The starting design is a 79-residue helical minibinder set against an AAA family ATPase from Eubacteriales.

Target sequence: MKNLLFICGPNGIGKTTICKEIMRKLPNSAYVDSDPCRLMNPFILDDETIPTIAKNISDLIINYIDCPVIETVIFSYGFHGKRREVFEIIMKVVSKRDFNFIPFLLTCSEEENIKRMDMDNRSPERKQRAIKESRKAFDDIPYPEIDITDFSASEAAENIINKAGLSI

Starting binder: MSRALRRLISYYRNNVVPVTYKSWGEYKKYEKLFKRMVKLASKLSDEELLKVVEEFEEEKVSLEEAVKKLEELVKAKSS

Folding the sequences together gives this model.
């Protein structure tokens, strides 16, 4: 049975970087990042585009699940705003396949989250407000936590692989 | 979020979920119940929550039983 390794967490915590490290370290894996699946000008996330965006993401996940050489599909997602609604649509389709569902919620201190987001030049006040909103989206999500406050991306990836019971 | 509620959430995430659930269906089923627990518990103070949290950590009550206890506590408070 194949694995769907689901990595969620607040914006700016480093989900993409960590998932790429997981993919590099884990044989026979593929990574579906939701962000490239919705690159459009202008960016629109509403009733008109949600079906398309959800299909882009679910089709990629399903294609990798159906690929004979892929044992693990890594999927990263954030839950703020309408993104939770899109996630529900994606998983309704993806769940028609058989797989082990292995979710993790990435956590870190608010101070470290701000530092990781500090790769751009937004004001501290805008960063803090955006981070607080993004973090609230996970308050009622029952996924095991990976505290990455003191981890590099490589260390976080190793921790996740070990806790998922994957690899060698 | 109150301190007791944060303690309950963290305990469930880290001690119950990893040893209990493996399928999307199981996670989805218990996600509904977990969200209800969080919603109910958010209406209560740390003092009101503490006994339920301790019973849950000591494995004296299931998630379903914890939700029922929280429903009774919220009903008694009439908030």
């Amino acid at each position: 049975m194949k694995n769907l390794l689901f990595i969620c967490g607040p914006n700016g915590i480093g989900k993409t970087t960590i998932c790429k490290e997981i993919m590099r370290k884990l044989p026979n894996s593929a990574y579906v990042d939701s962000d490239p699946c919705r690159l459009m000008n202008p960016f629109i996330l509403d009733d008109e585009t949600i079906p398309t965006i959800a299909k882009n993401i679910s089709d990629l996940i399903i294609n990798y699940i159906d690929c004979p050489v892929i044992e693990t599909v890594i999927f990263s997602y954030g839950f703020h705003g309408k993104r939770r609604e899109v996630f529900e649509i994606i998983m309704k389709v993806v769940s028609k396949r058989d797989f082990n569902f292995i979710p993790f919620l990435l956590t870190c201190s608010e101070e470290e989250n701000i530092k990781r987001m500090d790769m751009d030049n937004r004001s501290p006040e805008r960063k803090q407000r955006a981070i607080k909103e993004s973090r609230k989206a996970f308050d009622d999500i029952p996924y095991p936590e990976i505290d990455i406050t003191d981890f590099s991306a490589s260390e976080a990836a190793e921790n996740i692989i070990n806790k998922a019971g994957l690899s060698i | 979020m109150s301190r007791a509620l944060r303690r309950l959430i963290s305990y469930y995430r880290n001690n119950v979920v990893p040893v209990t659930y493996k399928s999307w269906g199981e996670y989805k089923k218990y996600e509904k119940l977990f969200k209800r627990m969080v919603k109910l518990a958010s209406k209560l103070s740390d003092e009101e929550l503490l006994k339920v949290v301790e019973e849950f950590e000591e494995e004296k009550v299931s998630l379903e039983e914890a939700v029922k206890k929280l429903e009774e506590l919220v009903k008694a408070k009439s908030s």

All structures and effects on binding here are computed predictions, not measurements.

The binder's first two helices sit over the target stretch F138–E145, where P142 lies between acidic residues. The connecting loop reaches target F101, and binder W24 rests on a largely hydrophobic patch there. Substitutions are always in the binder, and residues numbered above 79 are the target's. Each trial modifies the parent sequence, the best design so far.

## Trial 1: R13W/Y27M

R13 forms a salt bridge with target E145 and hydrogen-bonds to the F138 and I141 backbone; Y27 lies against F101, P103 and Y143. Predicted binding after these substitutions is sharply reduced. No reliable pose emerges, plausibly in part because tryptophan cannot reproduce arginine's charge and hydrogen bonding.

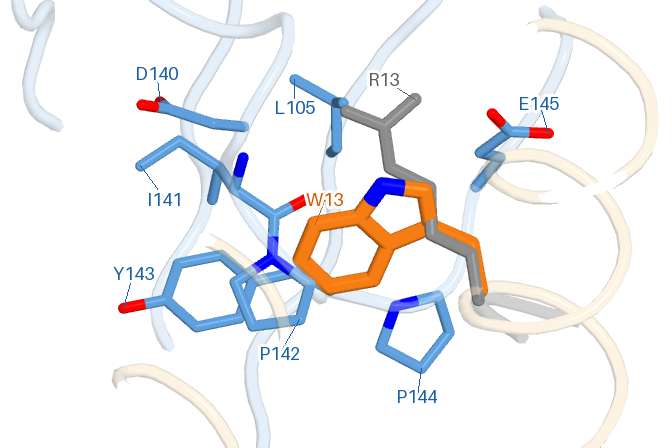
R13W overlaid on the parent pose near target I141 and E145, with the old side chain gray, the new orange and target residues blue. Here and below, any dashes link polar atoms that lie close in one sampled model; the text follows the consensus of the predictions, so the two can differ.

## Trial 2: I9N/Y27L/E31N

I9 grazes target D139, Y27 meets F101 and Y143, and E31 pairs with R84. In short, the prediction is much worse. The binder has no dependable placement; losing the aromatic ring or the salt bridge could contribute.

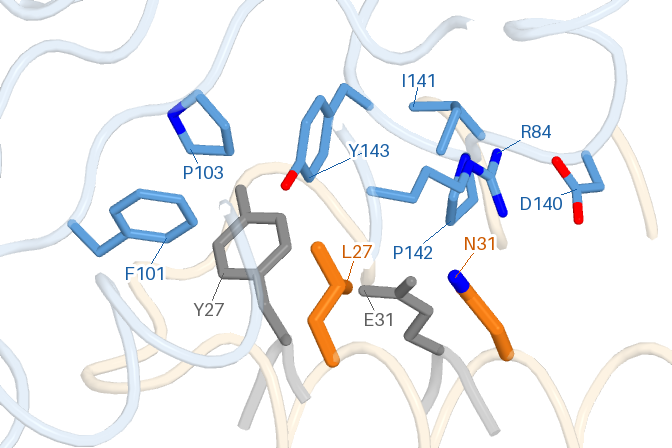
Y27L and E31N beside target R84, F101 and Y143.

## Trial 3: I9Y/S23Y/K35H

I9 and S23 brush target D139 and F101 respectively, while K35 pairs with D140. There is reason to expect much weaker binding. The pose is uncertain, though a mostly uncharged histidine would probably give up the D140 salt bridge.

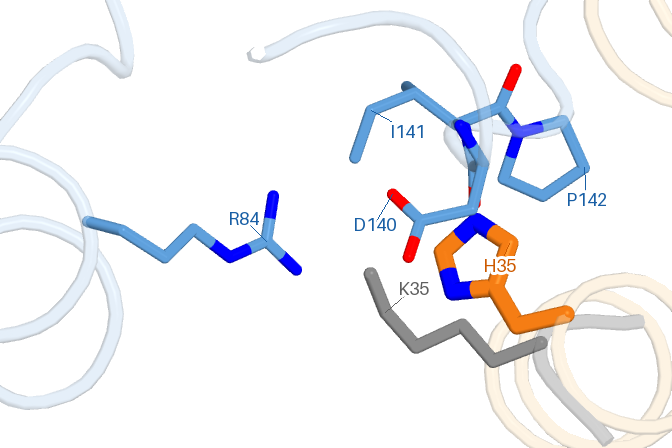
K35H overlaid on the parent pose near target R84 and D140.

## Trial 4: R13W/P18D

R13 links the target backbone and E145, and P18 rests on P144. Modelled binding drops steeply. No convincing arrangement appears, and the R13W shared with trial 1 casts suspicion on the loss of arginine.

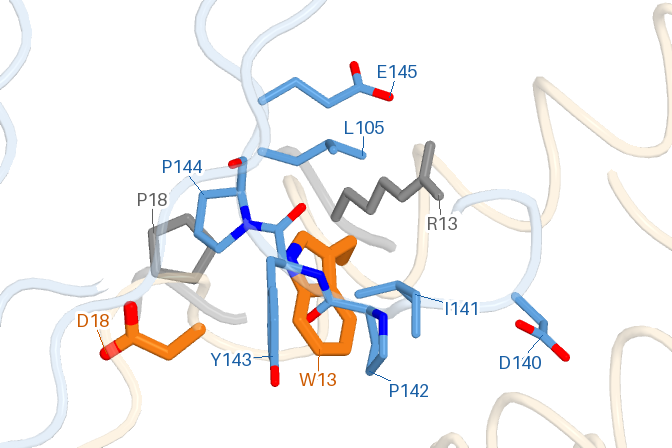
R13W and P18D overlaid on the parent pose near target P144 and E145.

## Trial 5: R13M/K22F

R13 pairs with target E145, and K22 makes a backbone hydrogen bond with F101. The computed verdict is far worse. The complex is unresolved; methionine is long and flexible like arginine but lacks the charged tip, which may be what matters.

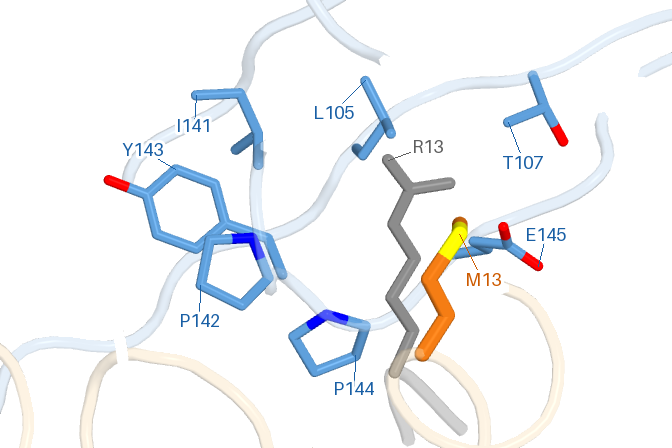
R13M overlaid on the parent pose near target I141 and E145.

## Trial 6: R13P/N14D/F34L

R13 and N14 both engage target E145, while F34 covers D140–P142. Binding is expected to weaken. The binder shifts, leaving P13 and L34 against only P142 and D14 without a steady partner. Proline may disturb the helix, and E145 may repel the aspartate.

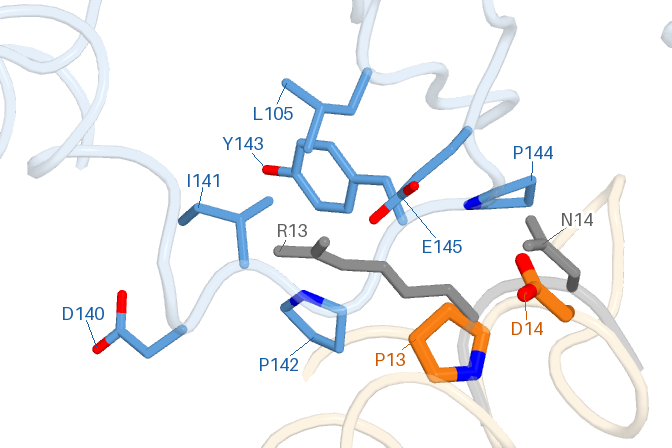
R13P and N14D beside target P142 and E145.

## Trial 7: I9K/N14F/F34H

I9 skims target D139, N14 hydrogen-bonds to E145, and F34 covers D140–P142. Predicted binding is reduced. In a shifted pose K9 pairs with D140, but F14 only grazes E145 and H34 keeps just P142. The new salt bridge apparently cannot offset the losses.

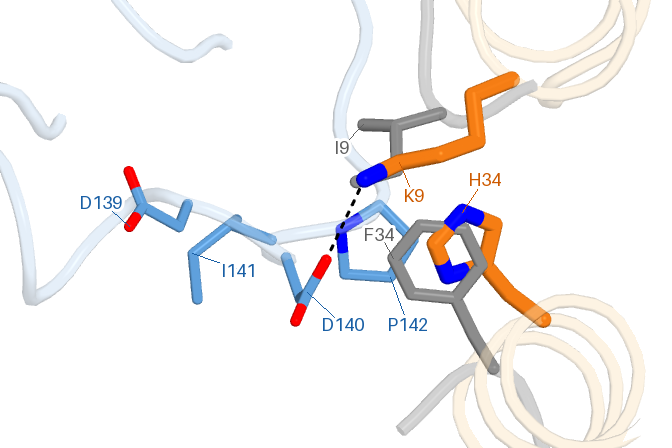
F34H and I9K beside target D139–P142.

## Trial 8: S10T/F34L

S10 lightly touches target E145, and F34 lies across D140–P142. Summed up, the prediction is far better. T10 and L34 keep those same contacts, so the local picture does not explain the gain. Elsewhere R6 pairs with target D139, V17 meets P142 and V19 meets F104, perhaps outweighing hydrogen bonds lost by N14 and K22. This becomes the parent sequence.

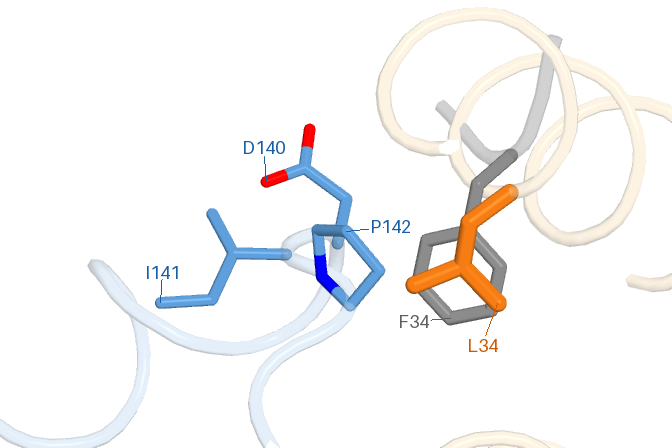
F34L beside target D140, I141 and P142.

## Trial 9: E31M/L34R/K35Q

E31 pairs with target R84, L34 covers D140–P142, and K35 leans on D140. Much weaker binding is expected. M31 and R34 touch only P142, and Q35 has no lasting contact. The second helix seems to lose both charge pairing and nonpolar fit.

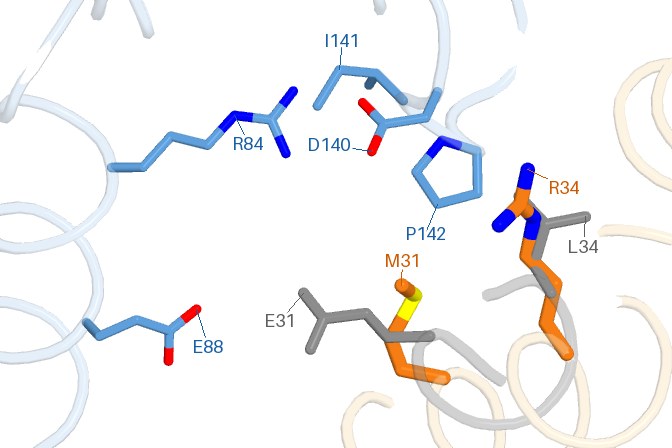
L34R and E31M beside target R84 and P142.

## Trial 10: T10R/P18W/E31I

T10 and P18 brush target E145 and P144 respectively, and E31 pairs with R84. Computed binding is greatly reduced. Without a trustworthy pose, added bulk and the missing acid are only candidate causes.

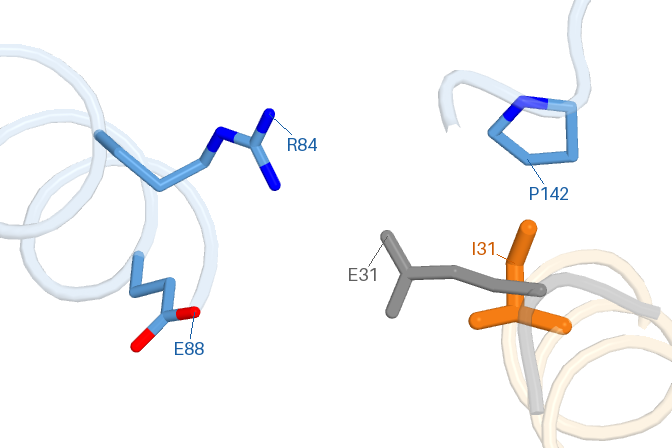
E31I beside target R84, E88 and P142.

## Trial 11: N14D/W24Y/E31A

N14 bonds to the target E145 backbone, W24 spans F87, M91, S95 and F101, and E31 pairs with R84. In a word, the prediction is worse. D14 loses the hydrogen bond, Y24 misses F87, and A31 cannot make the salt bridge; any of these could be responsible.

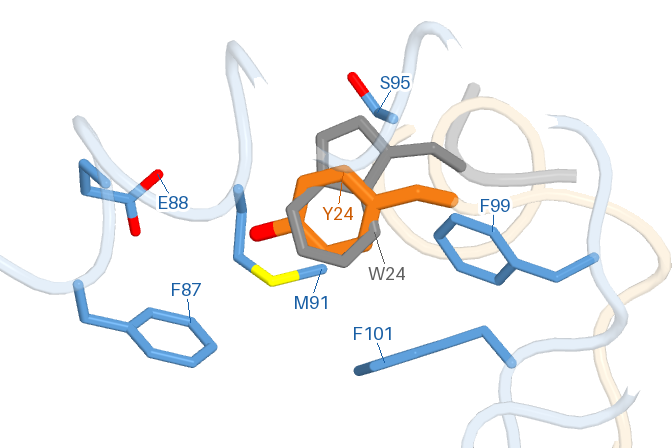
W24Y beside target F87, M91, S95 and F101.

## Trial 12: L33E/L34F/L50A

L34 covers target D140–P142, while L33 and L50 have no steady target contact. There is reason to expect stronger binding. The restored F34 covers the same residues, E33 and A50 stay off the interface, and T10 now hydrogen-bonds to E145. The ring may fit the loop better, or the other substitutions may adjust the helices; the contacts do not decide. This becomes the parent sequence.

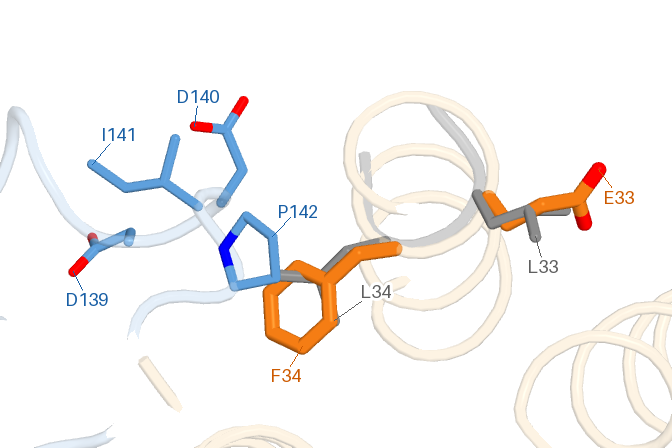
L34F and L33E with target D139–P142.

## Trial 13: T10R/K29Y/F56L

T10 hydrogen-bonds to target E145; K29 and F56 have no stable target partner. Modelled binding is reduced. R10 scarcely reaches E145 despite its opposite charge, and R6 loses its salt bridge to D139. A short polar side chain may fit position 10 better.

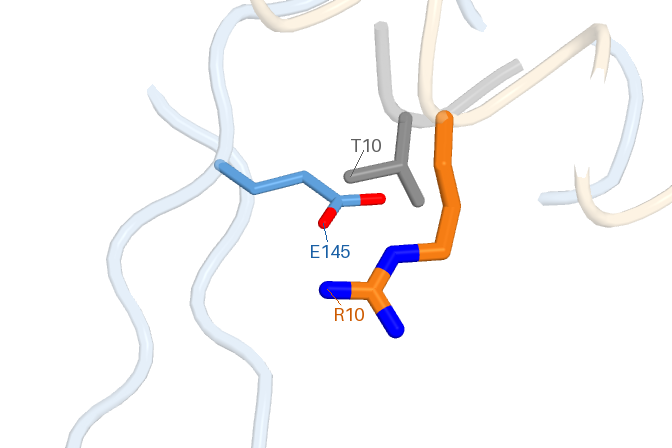
T10R beside target E145.

## Trial 14: V19F/F34R

V19 rests on target F104, and F34 on D140–P142. The computed verdict is much worse. F19 meets P144 instead, while R34 bonds to the D140 backbone but gives up I141. As in trial 9, arginine seems a poor replacement for a hydrophobic side chain here.

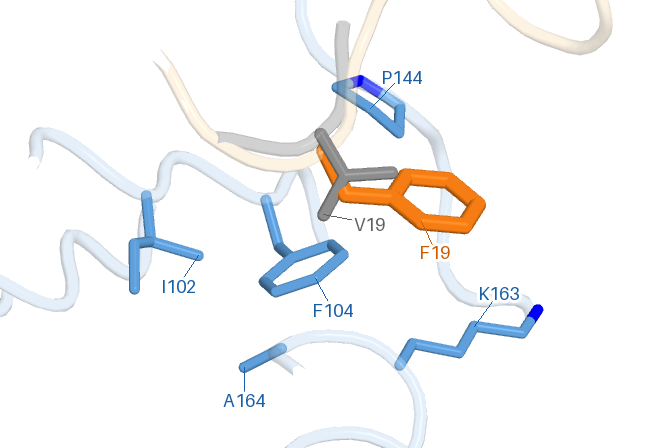
V19F beside target F104 and P144.

## Trial 15: N14E/W24Y

N14 bonds to the target E145 backbone, and W24 fills the patch around F87 and M91. Weaker binding is expected. E14 sits near the like-charged E145, and Y24 gains a hydrogen bond to E88 but again misses F87. Repulsion and the smaller ring are both plausible costs.

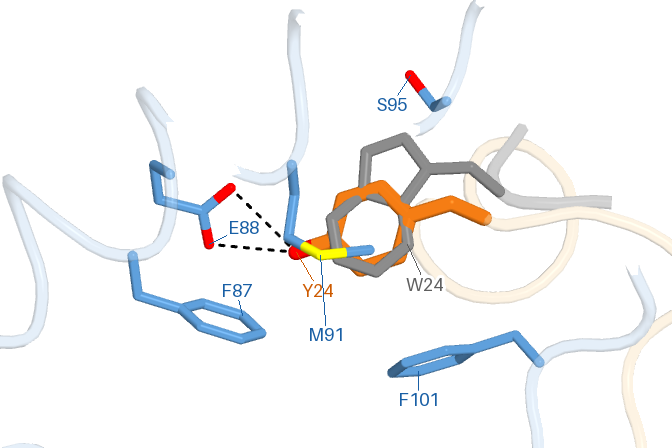
W24Y beside target F87, E88 and M91.

## Trial 16: I9Y/P18Y

I9 and P18 make glancing contact with target D139 and P144 respectively. Predicted binding falls sharply. Y9 bonds to the D139 backbone, but binder M1 and R6 lose their hold on D139, and Y18 finds no steady partner. Y9 may be displacing more useful contacts.

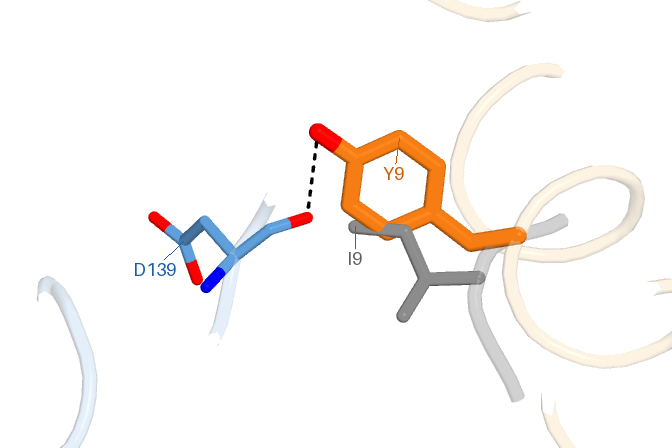
I9Y beside target D139.

## Trial 17: R13M/S23E

R13 holds target E145 and the F138 and I141 backbone, while S23 grazes F99. Put briefly, the prediction is far worse. As in trial 5, no reliable placement results, consistent with a need for arginine's polar tip.

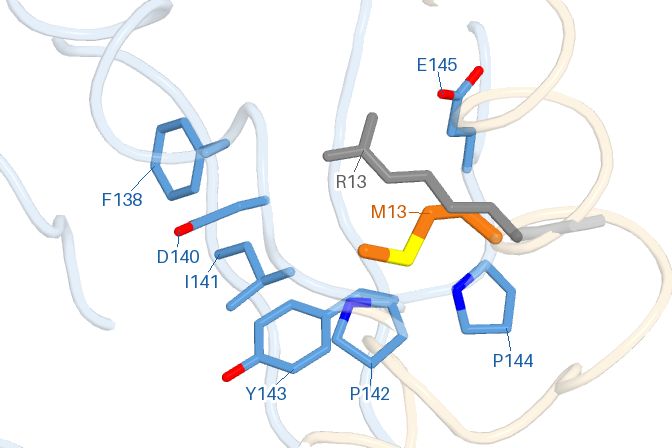
R13M overlaid on the parent pose near target F138, I141 and E145.

## The resulting design

The best design comes from trial 12 and differs from the start by S10T/L33E/L50A. Its predicted binding is far better than the start's, and its interface is modelled with confidence.

Final binder: MSRALRRLITYYRNNVVPVTYKSWGEYKKYEKEFKRMVKLASKLSDEELAKVVEEFEEEKVSLEEAVKKLEELVKAKSS

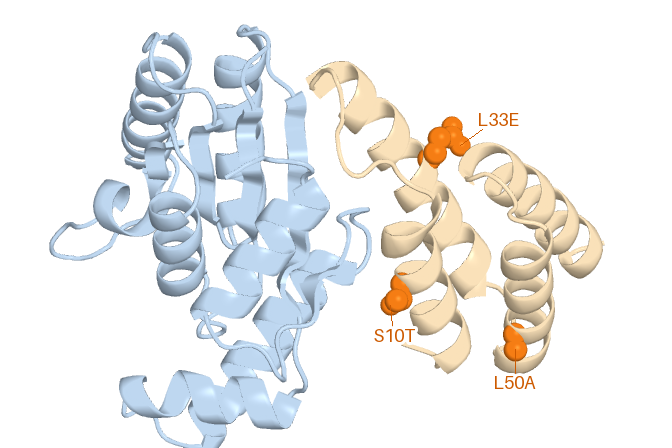
The final complex, with the target pale blue, the binder pale orange and side chains that differ from the start as orange spheres.

## What the target wants

Every trial combines substitutions, so preferences at single positions are inferences. Along target F138–E145, the predictions favor arginine at binder position 13, which joins backbone hydrogen bonds to a salt bridge. They also favor small, neutral hydrogen-bonding residues, T10 and N14, beside E145, with R6 free to pair with D139.

Hydrophobic side chains carry much of the rest: W24 reaching target F87 and M91, Y27 against F101 and Y143, V19 on F104, and phenylalanine or leucine at 34 over D140–P142. Keeping E31 and K35 is also favored, although their initial salt bridges are absent from the final model.

The predictions argue against replacing R13, placing an acid at 14, shrinking W24, putting arginine at 10 or 34, or adding large rings at 9, 18 or 19. A new hydrogen bond or salt bridge appears to be worth little if established contacts are lost along the way.